Biochemist: The target is a SpoVT-AbrB domain-containing protein from Paenibacillus: MLKELKIAIDKQQQVSVRTKDGEITVGLPKHSTDPERVKIYTPNEVVSVPLNEINHVMRIIGLPVK

The starting antibody Fv is: VH: QVQLQQSAAELARPGASVKMSCKASGYTFSIYNMHWVKQRPGQGLEWIGYIDPYDGKIEYNQNFKDKTTLTADKSSSTAYMQLNSLTSEDSAVYYCARLSKYSSSIYWGQGTLVTVSA VL: DIVLTQSPASLAVSLGQRATISCRASESLSKYGDNFLNWFQQTPGQPPKLLIYGASKLGSGVPARFSGSGSGTDFSLNIHPMEEDDTAMYFCQQSRSLPRTFGGGTKLEIK

Folding the sequences together gives this model.
């Protein structure tokens, strides 16, 4: 799991998640029951993203550290 | 409320260039990629590419790499597409779109009609 | 590039009946248990509207009479019951790989 993603989950901070093909998902990350995925909570839905697809994570609340 | 407002229809001659705009509102423009899609009358949809407004990184469909130039202006929350060396094959409606592969958060502009006529 | 082949190209369905549109991909659209296939509806003079994403997930505000199924290379859009407002073009679109590609479309009409 990317370090920034783990920090954001622990601190309950929103993230911007970029996948390897440039796709962006924004929301509050939480642990998934599937250890190979992360759940991203958006205002309208819960999105499940494979950890192996994540290229970059930016924490939106507070300054990004990556 | 997310909105993508595109510039007015263009009438151009062969060999000319046109530059169209897509103004975003209702979200943080620099976070999401802006995609462009071509639709010719009676033809399907073709993905042109996207620009990342944060750093200006572009991914082109190879078929459009020499035809199009994608740019973005963060200060005005506006993405631009320029079409060069126009031919009749470029006559189409061009959409900007915020697309997604993991979520239902997909938004389209209303389209810009480009007509190339001698 | 991943080629999407839709069938039929045109379909007429009576009010209240079931419409089924298929989309076949030249390569698998699956990765890590996800299927990266979207369905769009387009009425004349309007931009596309999302119906289904991830092969089977209903888009926001989309009526439950729309459903998607399939995995890998074979996908279907189902409309049941068919209503007057469903007369439109329908496109599948893959987001598995760049370049993004669309199916050739299916024109759906009331019989």
């Amino acid at each position: 799991m990317l370090k920034e993603l783990k920090i954001a989950i622990d601190k309950q901070q929103q993230v911007s998640v970029r996948t390897k093909d440039g796709e962006i998902t924004v929301g509050l990350p939480k642990h998934s029951t599937d250890p190979e995925r992360v759940k991203i909570y958006t205002p309208n839905e819960v999105v499940s993203v494979p950890l192996n697809e994540i290229n970059h994570v930016m924490r939106i609340i507070g300054l990004p550290v990556k | 409320q997310v909105q993508l407002q595109q510039s007015a229809a263009e009438l151009a001659r062969p060999g000319a260039s046109v530059k169209m705009s897509c103004k975003a509102s209702g979200y943080t423009f620099s976070i999401y990629n802006m995609h462009w899609v071509k639709q010719r009358p009676g033809q399907g949809l073709e993905w042109i590419g996207y620009i990342d407004p944060y750093d200006g990184k572009i991914e082109y469909n190879q078929n459009f790499k020499d035809k199009t130039t994608l740019t973005a202006d963060k200060s005005s929350s506006t993405a631009y597409m320029q079409l060069n060396s126009l031919t009749s094959e470029d006559s189409a409606v061009y959409y900007c779109a915020r697309l997604s592969k993991y979520s239902s958060s997909i938004y389209w502009g209303q389209g810009t009609l480009v007509t190339v006529s001698a | 590039d991943i080629v999407l082949t839709q069938s039929p190209a045109s379909l007429a369905v009576s009010l209240g009946q079931r419409a089924t549109i298929s989309c076949r991909a030249s390569e698998s659209l699956s990765k890590y248990g996800d299927n990266f296939l979207n369905w769009f509806q387009q009425t004349p003079g309007q931009p596309p509207k999302l119906l289904i994403y991830g092969a089977s997930k209903l888009g926001s505000g989309v009526p439950a009479r729309f459903s998607g199924s399939g995995s890998g290379t074979d996908f279907s859009l189902n409309i049941h019951p068919m209503e007057e407002d469903d007369t439109a073009m329908y496109f599948c679109q893959q987001s598995r790989s760049l370049p993004r590609t669309f199916g050739g479309g299916t024109k759906l009409e009331i019989k």

How does it sit?

Structural biologist: Every structure and binding effect here comes from computation rather than experiment. Numbering runs sequentially along each chain, with HC for heavy and LC for light. In CDR-H3, HC Tyr102 rests against the target's Thr19, Val47, Val49 and Pro50. Around it, HC Lys101 and LC Arg100 form salt bridges with target Asp21, HC Asp52 with Arg18, LC Asp34 with Arg37, and LC Lys31 with Glu53.

Biochemist: What does LC Asp34Met do?

Structural biologist: Predicted binding is weaker. Methionine lies against the target's Arg37 and Pro50, but gives up the aspartate's salt bridge to Arg37. Nonpolar contact seems a poor substitute for that charge pair.

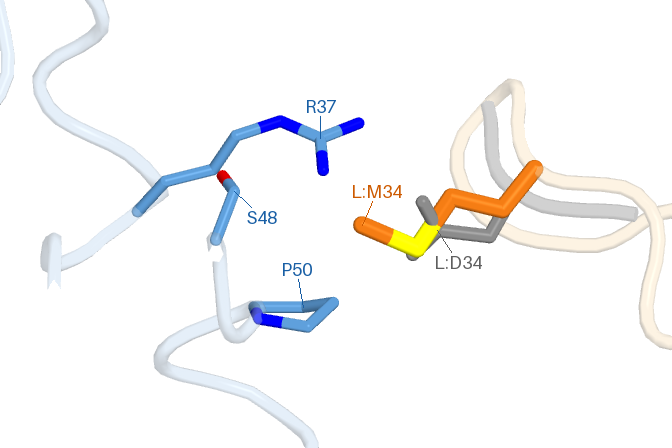
LC Asp34Met beside target Arg37, Ser48 and Pro50, with the old side chain gray, the new one orange and target residues blue. Here and below, any dashes link polar atoms that lie close in one sampled model; the text follows the consensus of the predictions, so the two can differ.

Biochemist: And LC Arg100Asn, in CDR-L3?

Structural biologist: That variant ranks lower. Arginine pairs with the target's Asp21, whereas asparagine makes no lasting contact. It is probably too short, and lacks the charge, to engage this acidic patch.

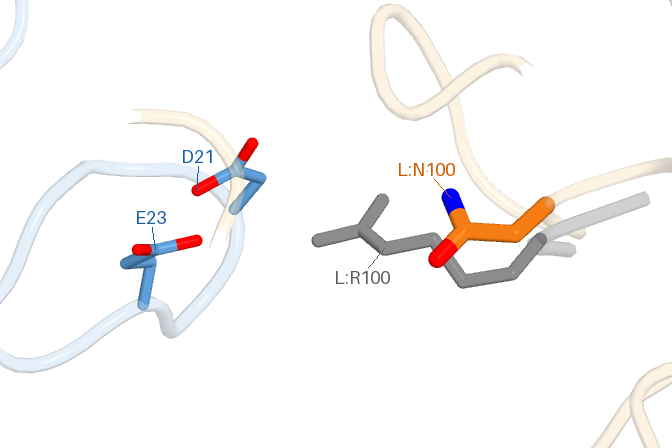
LC Arg100Asn near target Asp21 and Glu23.

Biochemist: What about HC Tyr102Asp?

Structural biologist: It brings a large predicted loss. The variant cannot be placed reliably on the target, so its contacts are uncertain. Plausibly, a small charged group cannot replace a ring covering the target's valines and Pro50.

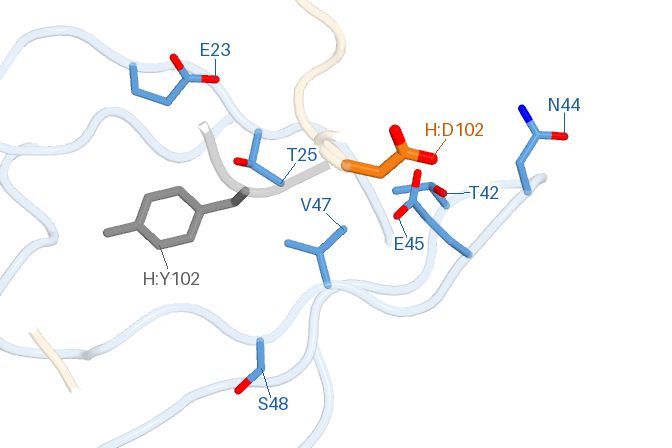
HC Tyr102Asp overlaid on the earlier design's pose, with target Glu23, Glu45, Val47 and neighbors.

Biochemist: How does HC Tyr50Lys fare?

Structural biologist: Predicted affinity is higher, and this becomes the working design. In CDR-H2, the tyrosine only grazes the target's Asp21 and Gly22. Lysine hydrogen-bonds to both backbones and forms a salt bridge with Glu23, which likely explains the gain. Meanwhile, LC Arg100 trades Asp21 for Glu23, and HC Tyr54 meets target Met58.

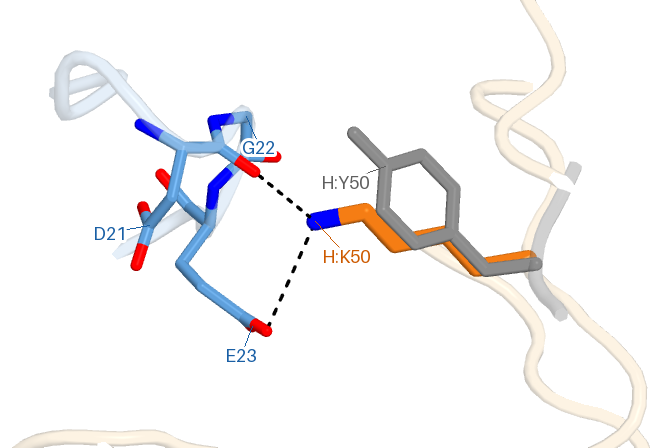
HC Tyr50Lys beside target Asp21, Gly22 and Glu23.

Biochemist: What comes of HC Ser103Gly + LC Arg100Ser?

Structural biologist: The variant is a far poorer predicted binder. HC position 103 only brushes the target's Glu45 and Val47 either way, while LC position 100 loses its salt bridge to Glu23. That lost charge is a suspect, but glycine could also loosen CDR-H3.

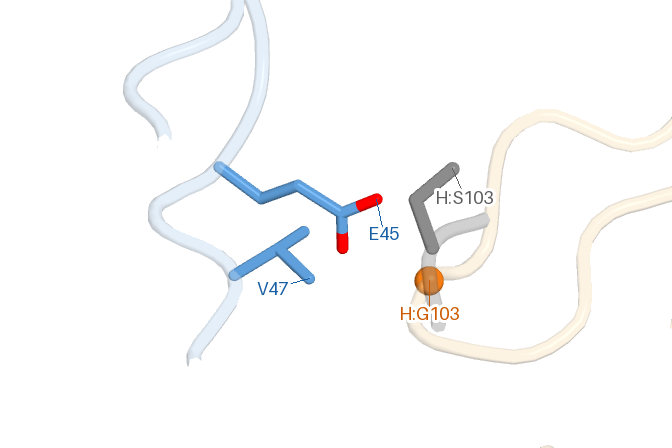
HC Ser103Gly near target Glu45 and Val47.

Biochemist: And LC Tyr32Ile + LC Gly33Asp, in CDR-L1?

Structural biologist: Together they give a predicted loss. The tyrosine makes a backbone hydrogen bond to target Arg37 and lies across Pro50, Asn52 and Glu53; isoleucine just skims Arg37. The new aspartate also puts a negative charge near the target's own Asp34, where glycine has no steady contact. Either could be responsible.

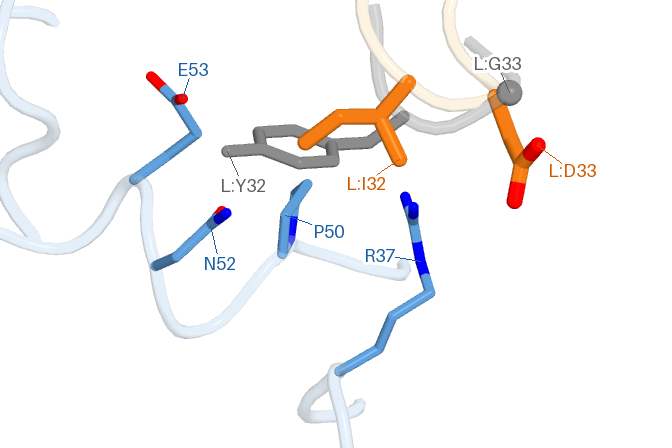
LC Tyr32Ile + LC Gly33Asp with target Arg37, Pro50, Asn52 and Glu53.

Biochemist: How about HC Ile31Leu + HC Ser104Gly?

Structural biologist: Predicted binding is stronger, so both edits enter the working design. In CDR-H1, leucine contacts the target's Ile60, where isoleucine meets Val26. Glycine gives up serine's side-chain hydrogen bond to target Glu45 but retains the backbone one. HC Lys50 also loses its bond to Gly22. Leucine may fit the hydrophobic surface better, or glycine may ease the loop, but neither can be credited alone.

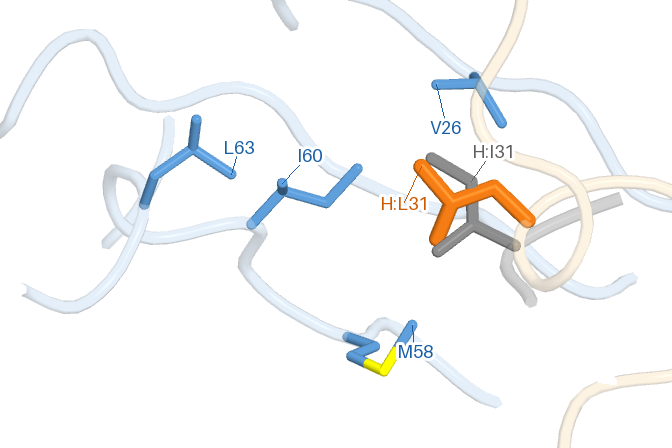
HC Ile31Leu among target Val26, Met58, Ile60 and Leu63.

Biochemist: What happens with LC Tyr32Asn?

Structural biologist: It ranks about level, and the working design keeps tyrosine. Asparagine preserves the backbone bond to target Arg37 and the contact with Pro50, and hydrogen-bonds to Glu53. That may offset the surface lost with the ring.

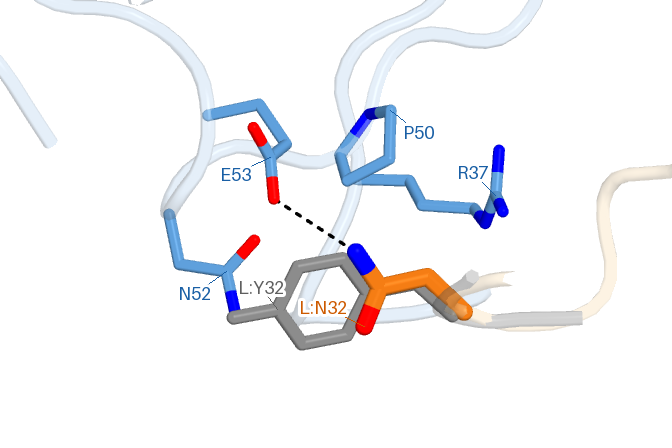
LC Tyr32Asn with target Arg37, Pro50, Asn52 and Glu53.

Biochemist: And HC Leu31Phe?

Structural biologist: Predicted affinity is lower. Phenylalanine reaches the target's Met58 and Leu63 as well as the Ile60 that leucine touches, so the contacts do not explain the loss. Perhaps the rigid ring fits awkwardly.

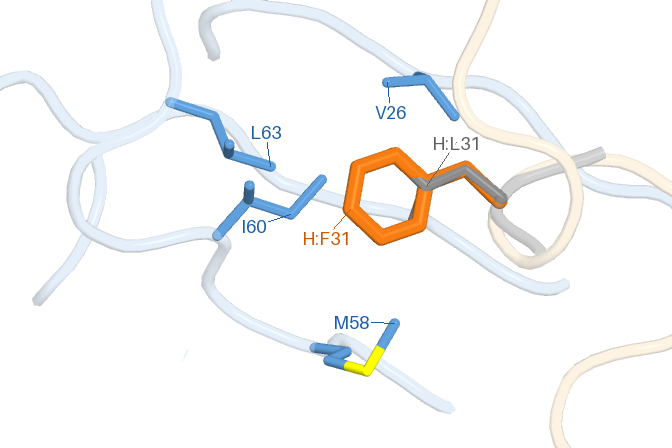
HC Leu31Phe among target Val26, Met58, Ile60 and Leu63.

Biochemist: Where does HC Tyr54Ala + HC Gly104Ser land?

Structural biologist: It ranks lower than the working design. Alanine loses the tyrosine's contact with target Met58. Serine restores its side-chain bond to Glu45, though LC Tyr53 no longer nestles against that residue. The regained bond does not rescue the pair, and the cost could come from either edit.

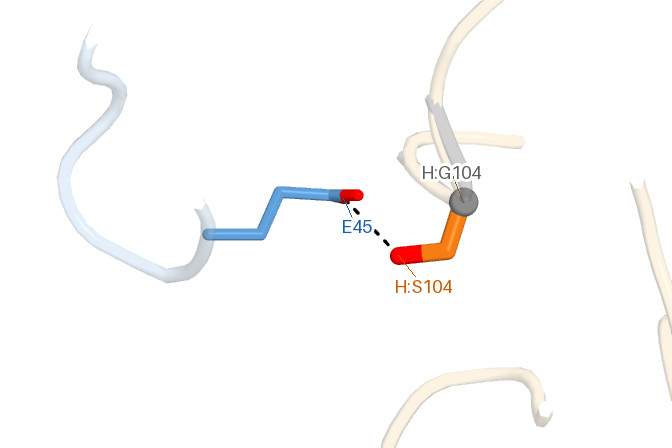
HC Gly104Ser beside target Glu45.

Biochemist: What about HC Lys101Glu + LC Arg100Asn?

Structural biologist: Predicted binding is much weaker. Salt bridges to the target's Asp21 and Glu23 both disappear. Glutamate gains a hydrogen bond to Thr19, but sits near the like charges of Asp21 and Glu53. The LC edit alone gives a smaller predicted loss in the starting design, so the charge reversal probably adds to the damage.

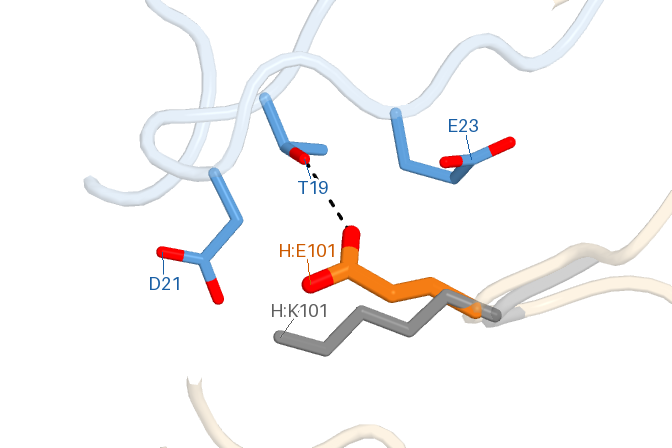
HC Lys101Glu near target Thr19, Asp21 and Glu23.

Biochemist: And the reversion HC Lys50Tyr?

Structural biologist: It is a poorer predicted binder. Tyrosine still hydrogen-bonds to the target's Asp21 backbone and touches Gly22, but cannot form the salt bridge with Glu23. With the earlier swap, that points to lysine's charge as its advantage.

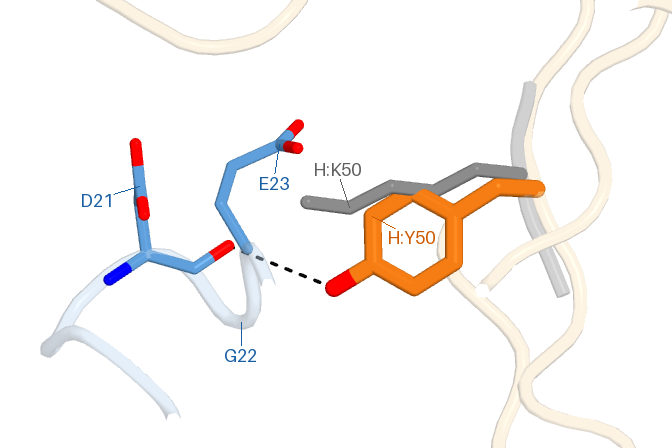
HC Lys50Tyr beside target Asp21, Gly22 and Glu23.

Biochemist: What does HC Tyr102Asn + HC Ser103Met give?

Structural biologist: A large predicted loss. Asparagine hardly reaches the target, abandoning the ring's hold on Val47, Val49 and Pro50. Methionine settles against Glu45 and Val47, which serine only brushes. CDR-L1 also loses its salt bridge to Glu53 and backbone bond to Arg37. The edits are not separated, but the result echoes HC Tyr102Asp and suggests the ring anchors the interface.

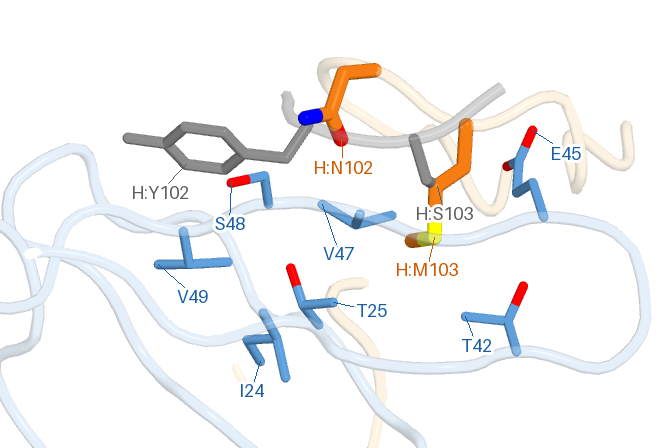
HC Tyr102Asn + HC Ser103Met with target Glu45, Val47, Val49 and neighbors.

Biochemist: How does HC Leu99Phe compare?

Structural biologist: Predicted affinity is essentially unchanged, so leucine stays. Although the position is in CDR-H3, neither side chain has a persistent target contact, which presumably leaves the extra bulk little to act on.

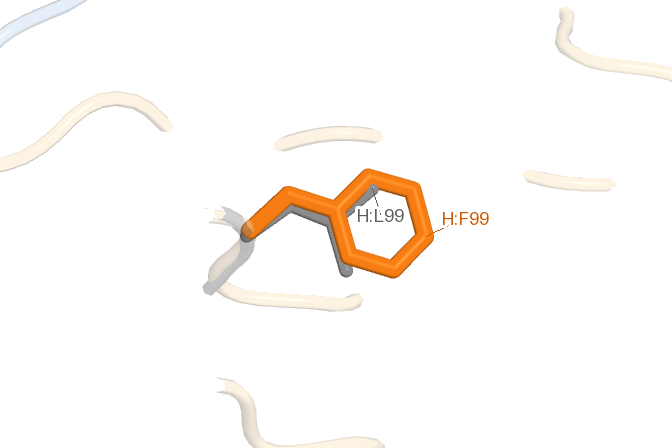
HC Leu99Phe, with no target residue near enough to draw.

Biochemist: And LC Tyr32His?

Structural biologist: Predicted binding is about the same, and tyrosine stays. Histidine retains the backbone bond to target Arg37 and touches Pro50 and Glu53, though not Asn52. As with asparagine, holding that bond and the proline contact may be enough.

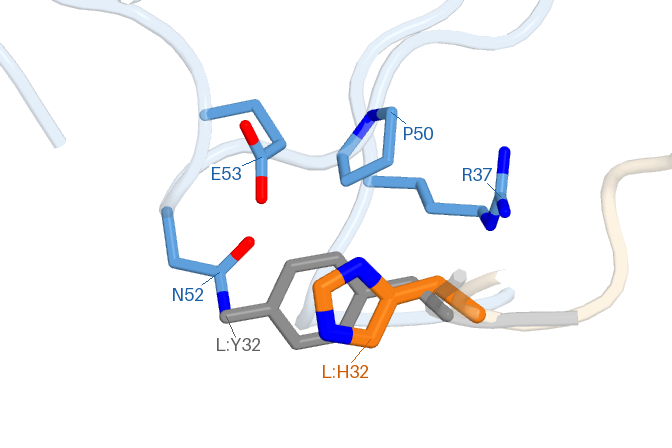
LC Tyr32His with target Arg37, Pro50, Asn52 and Glu53.

Biochemist: What about HC Asp55Asn?

Structural biologist: It gives a predicted gain and joins the working design. This CDR-H2 aspartate has no stable target contact, and asparagine only grazes Arg18, so the contacts offer no clear explanation.

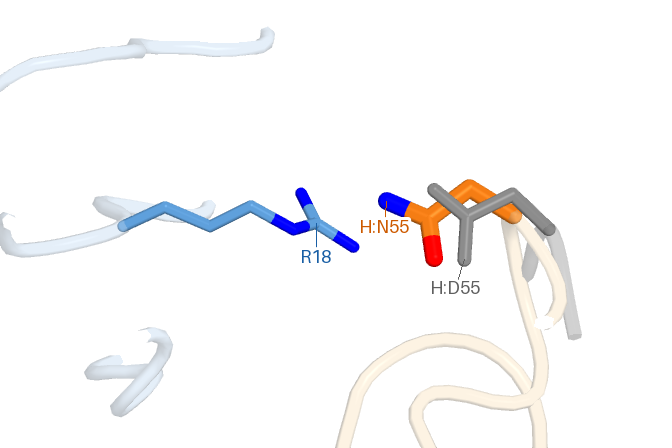
HC Asp55Asn near target Arg18.

Biochemist: Which design comes out best overall?

Structural biologist: The one carrying HC Ile31Leu + HC Tyr50Lys + HC Asp55Asn + HC Ser104Gly. It ranks far higher than the start, and its interface is predicted with confidence: VH: QVQLQQSAAELARPGASVKMSCKASGYTFSLYNMHWVKQRPGQGLEWIGKIDPYNGKIEYNQNFKDKTTLTADKSSSTAYMQLNSLTSEDSAVYYCARLSKYSGSIYWGQGTLVTVSA VL: DIVLTQSPASLAVSLGQRATISCRASESLSKYGDNFLNWFQQTPGQPPKLLIYGASKLGSGVPARFSGSGSGTDFSLNIHPMEEDDTAMYFCQQSRSLPRTFGGGTKLEIK

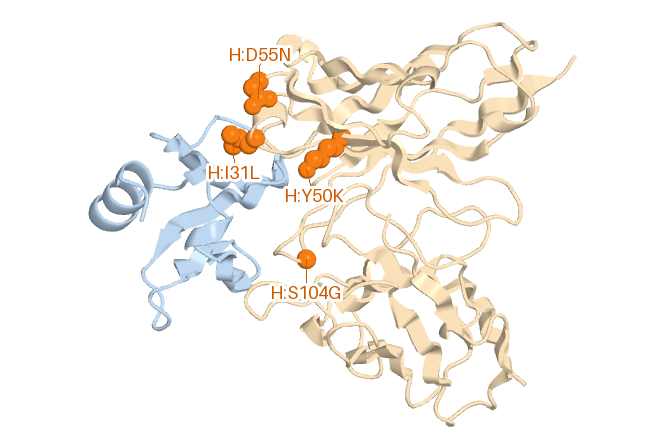
The final complex, with the target pale blue, the binder pale orange and side chains that differ from the start as orange spheres.

Biochemist: So what does this target want from a binder?

Structural biologist: The predictions favor a tyrosine at HC 102 over the target's Val49 and Pro50, and positive side chains at HC 50, HC 101 and LC 100 facing Asp21 and Glu23. They also favor aspartate at LC 34 opposite Arg37. The best design keeps HC Asp52 paired with Arg18 and LC Lys31 with Glu53, though neither is varied.

At the hydrophobic patch, leucine at HC 31 against Ile60 is preferred to phenylalanine, with HC Tyr54 alongside on Met58. LC 32 accepts tyrosine, histidine or asparagine, each keeping the backbone bond to Arg37. Glycine at HC 104 still holds Glu45 through its backbone, and asparagine is favored over aspartate at HC 55.

The predictions argue against small polar replacements for HC Tyr102, against removing or reversing the charges facing Asp21 and Glu23, and against assuming that more contact means a better design.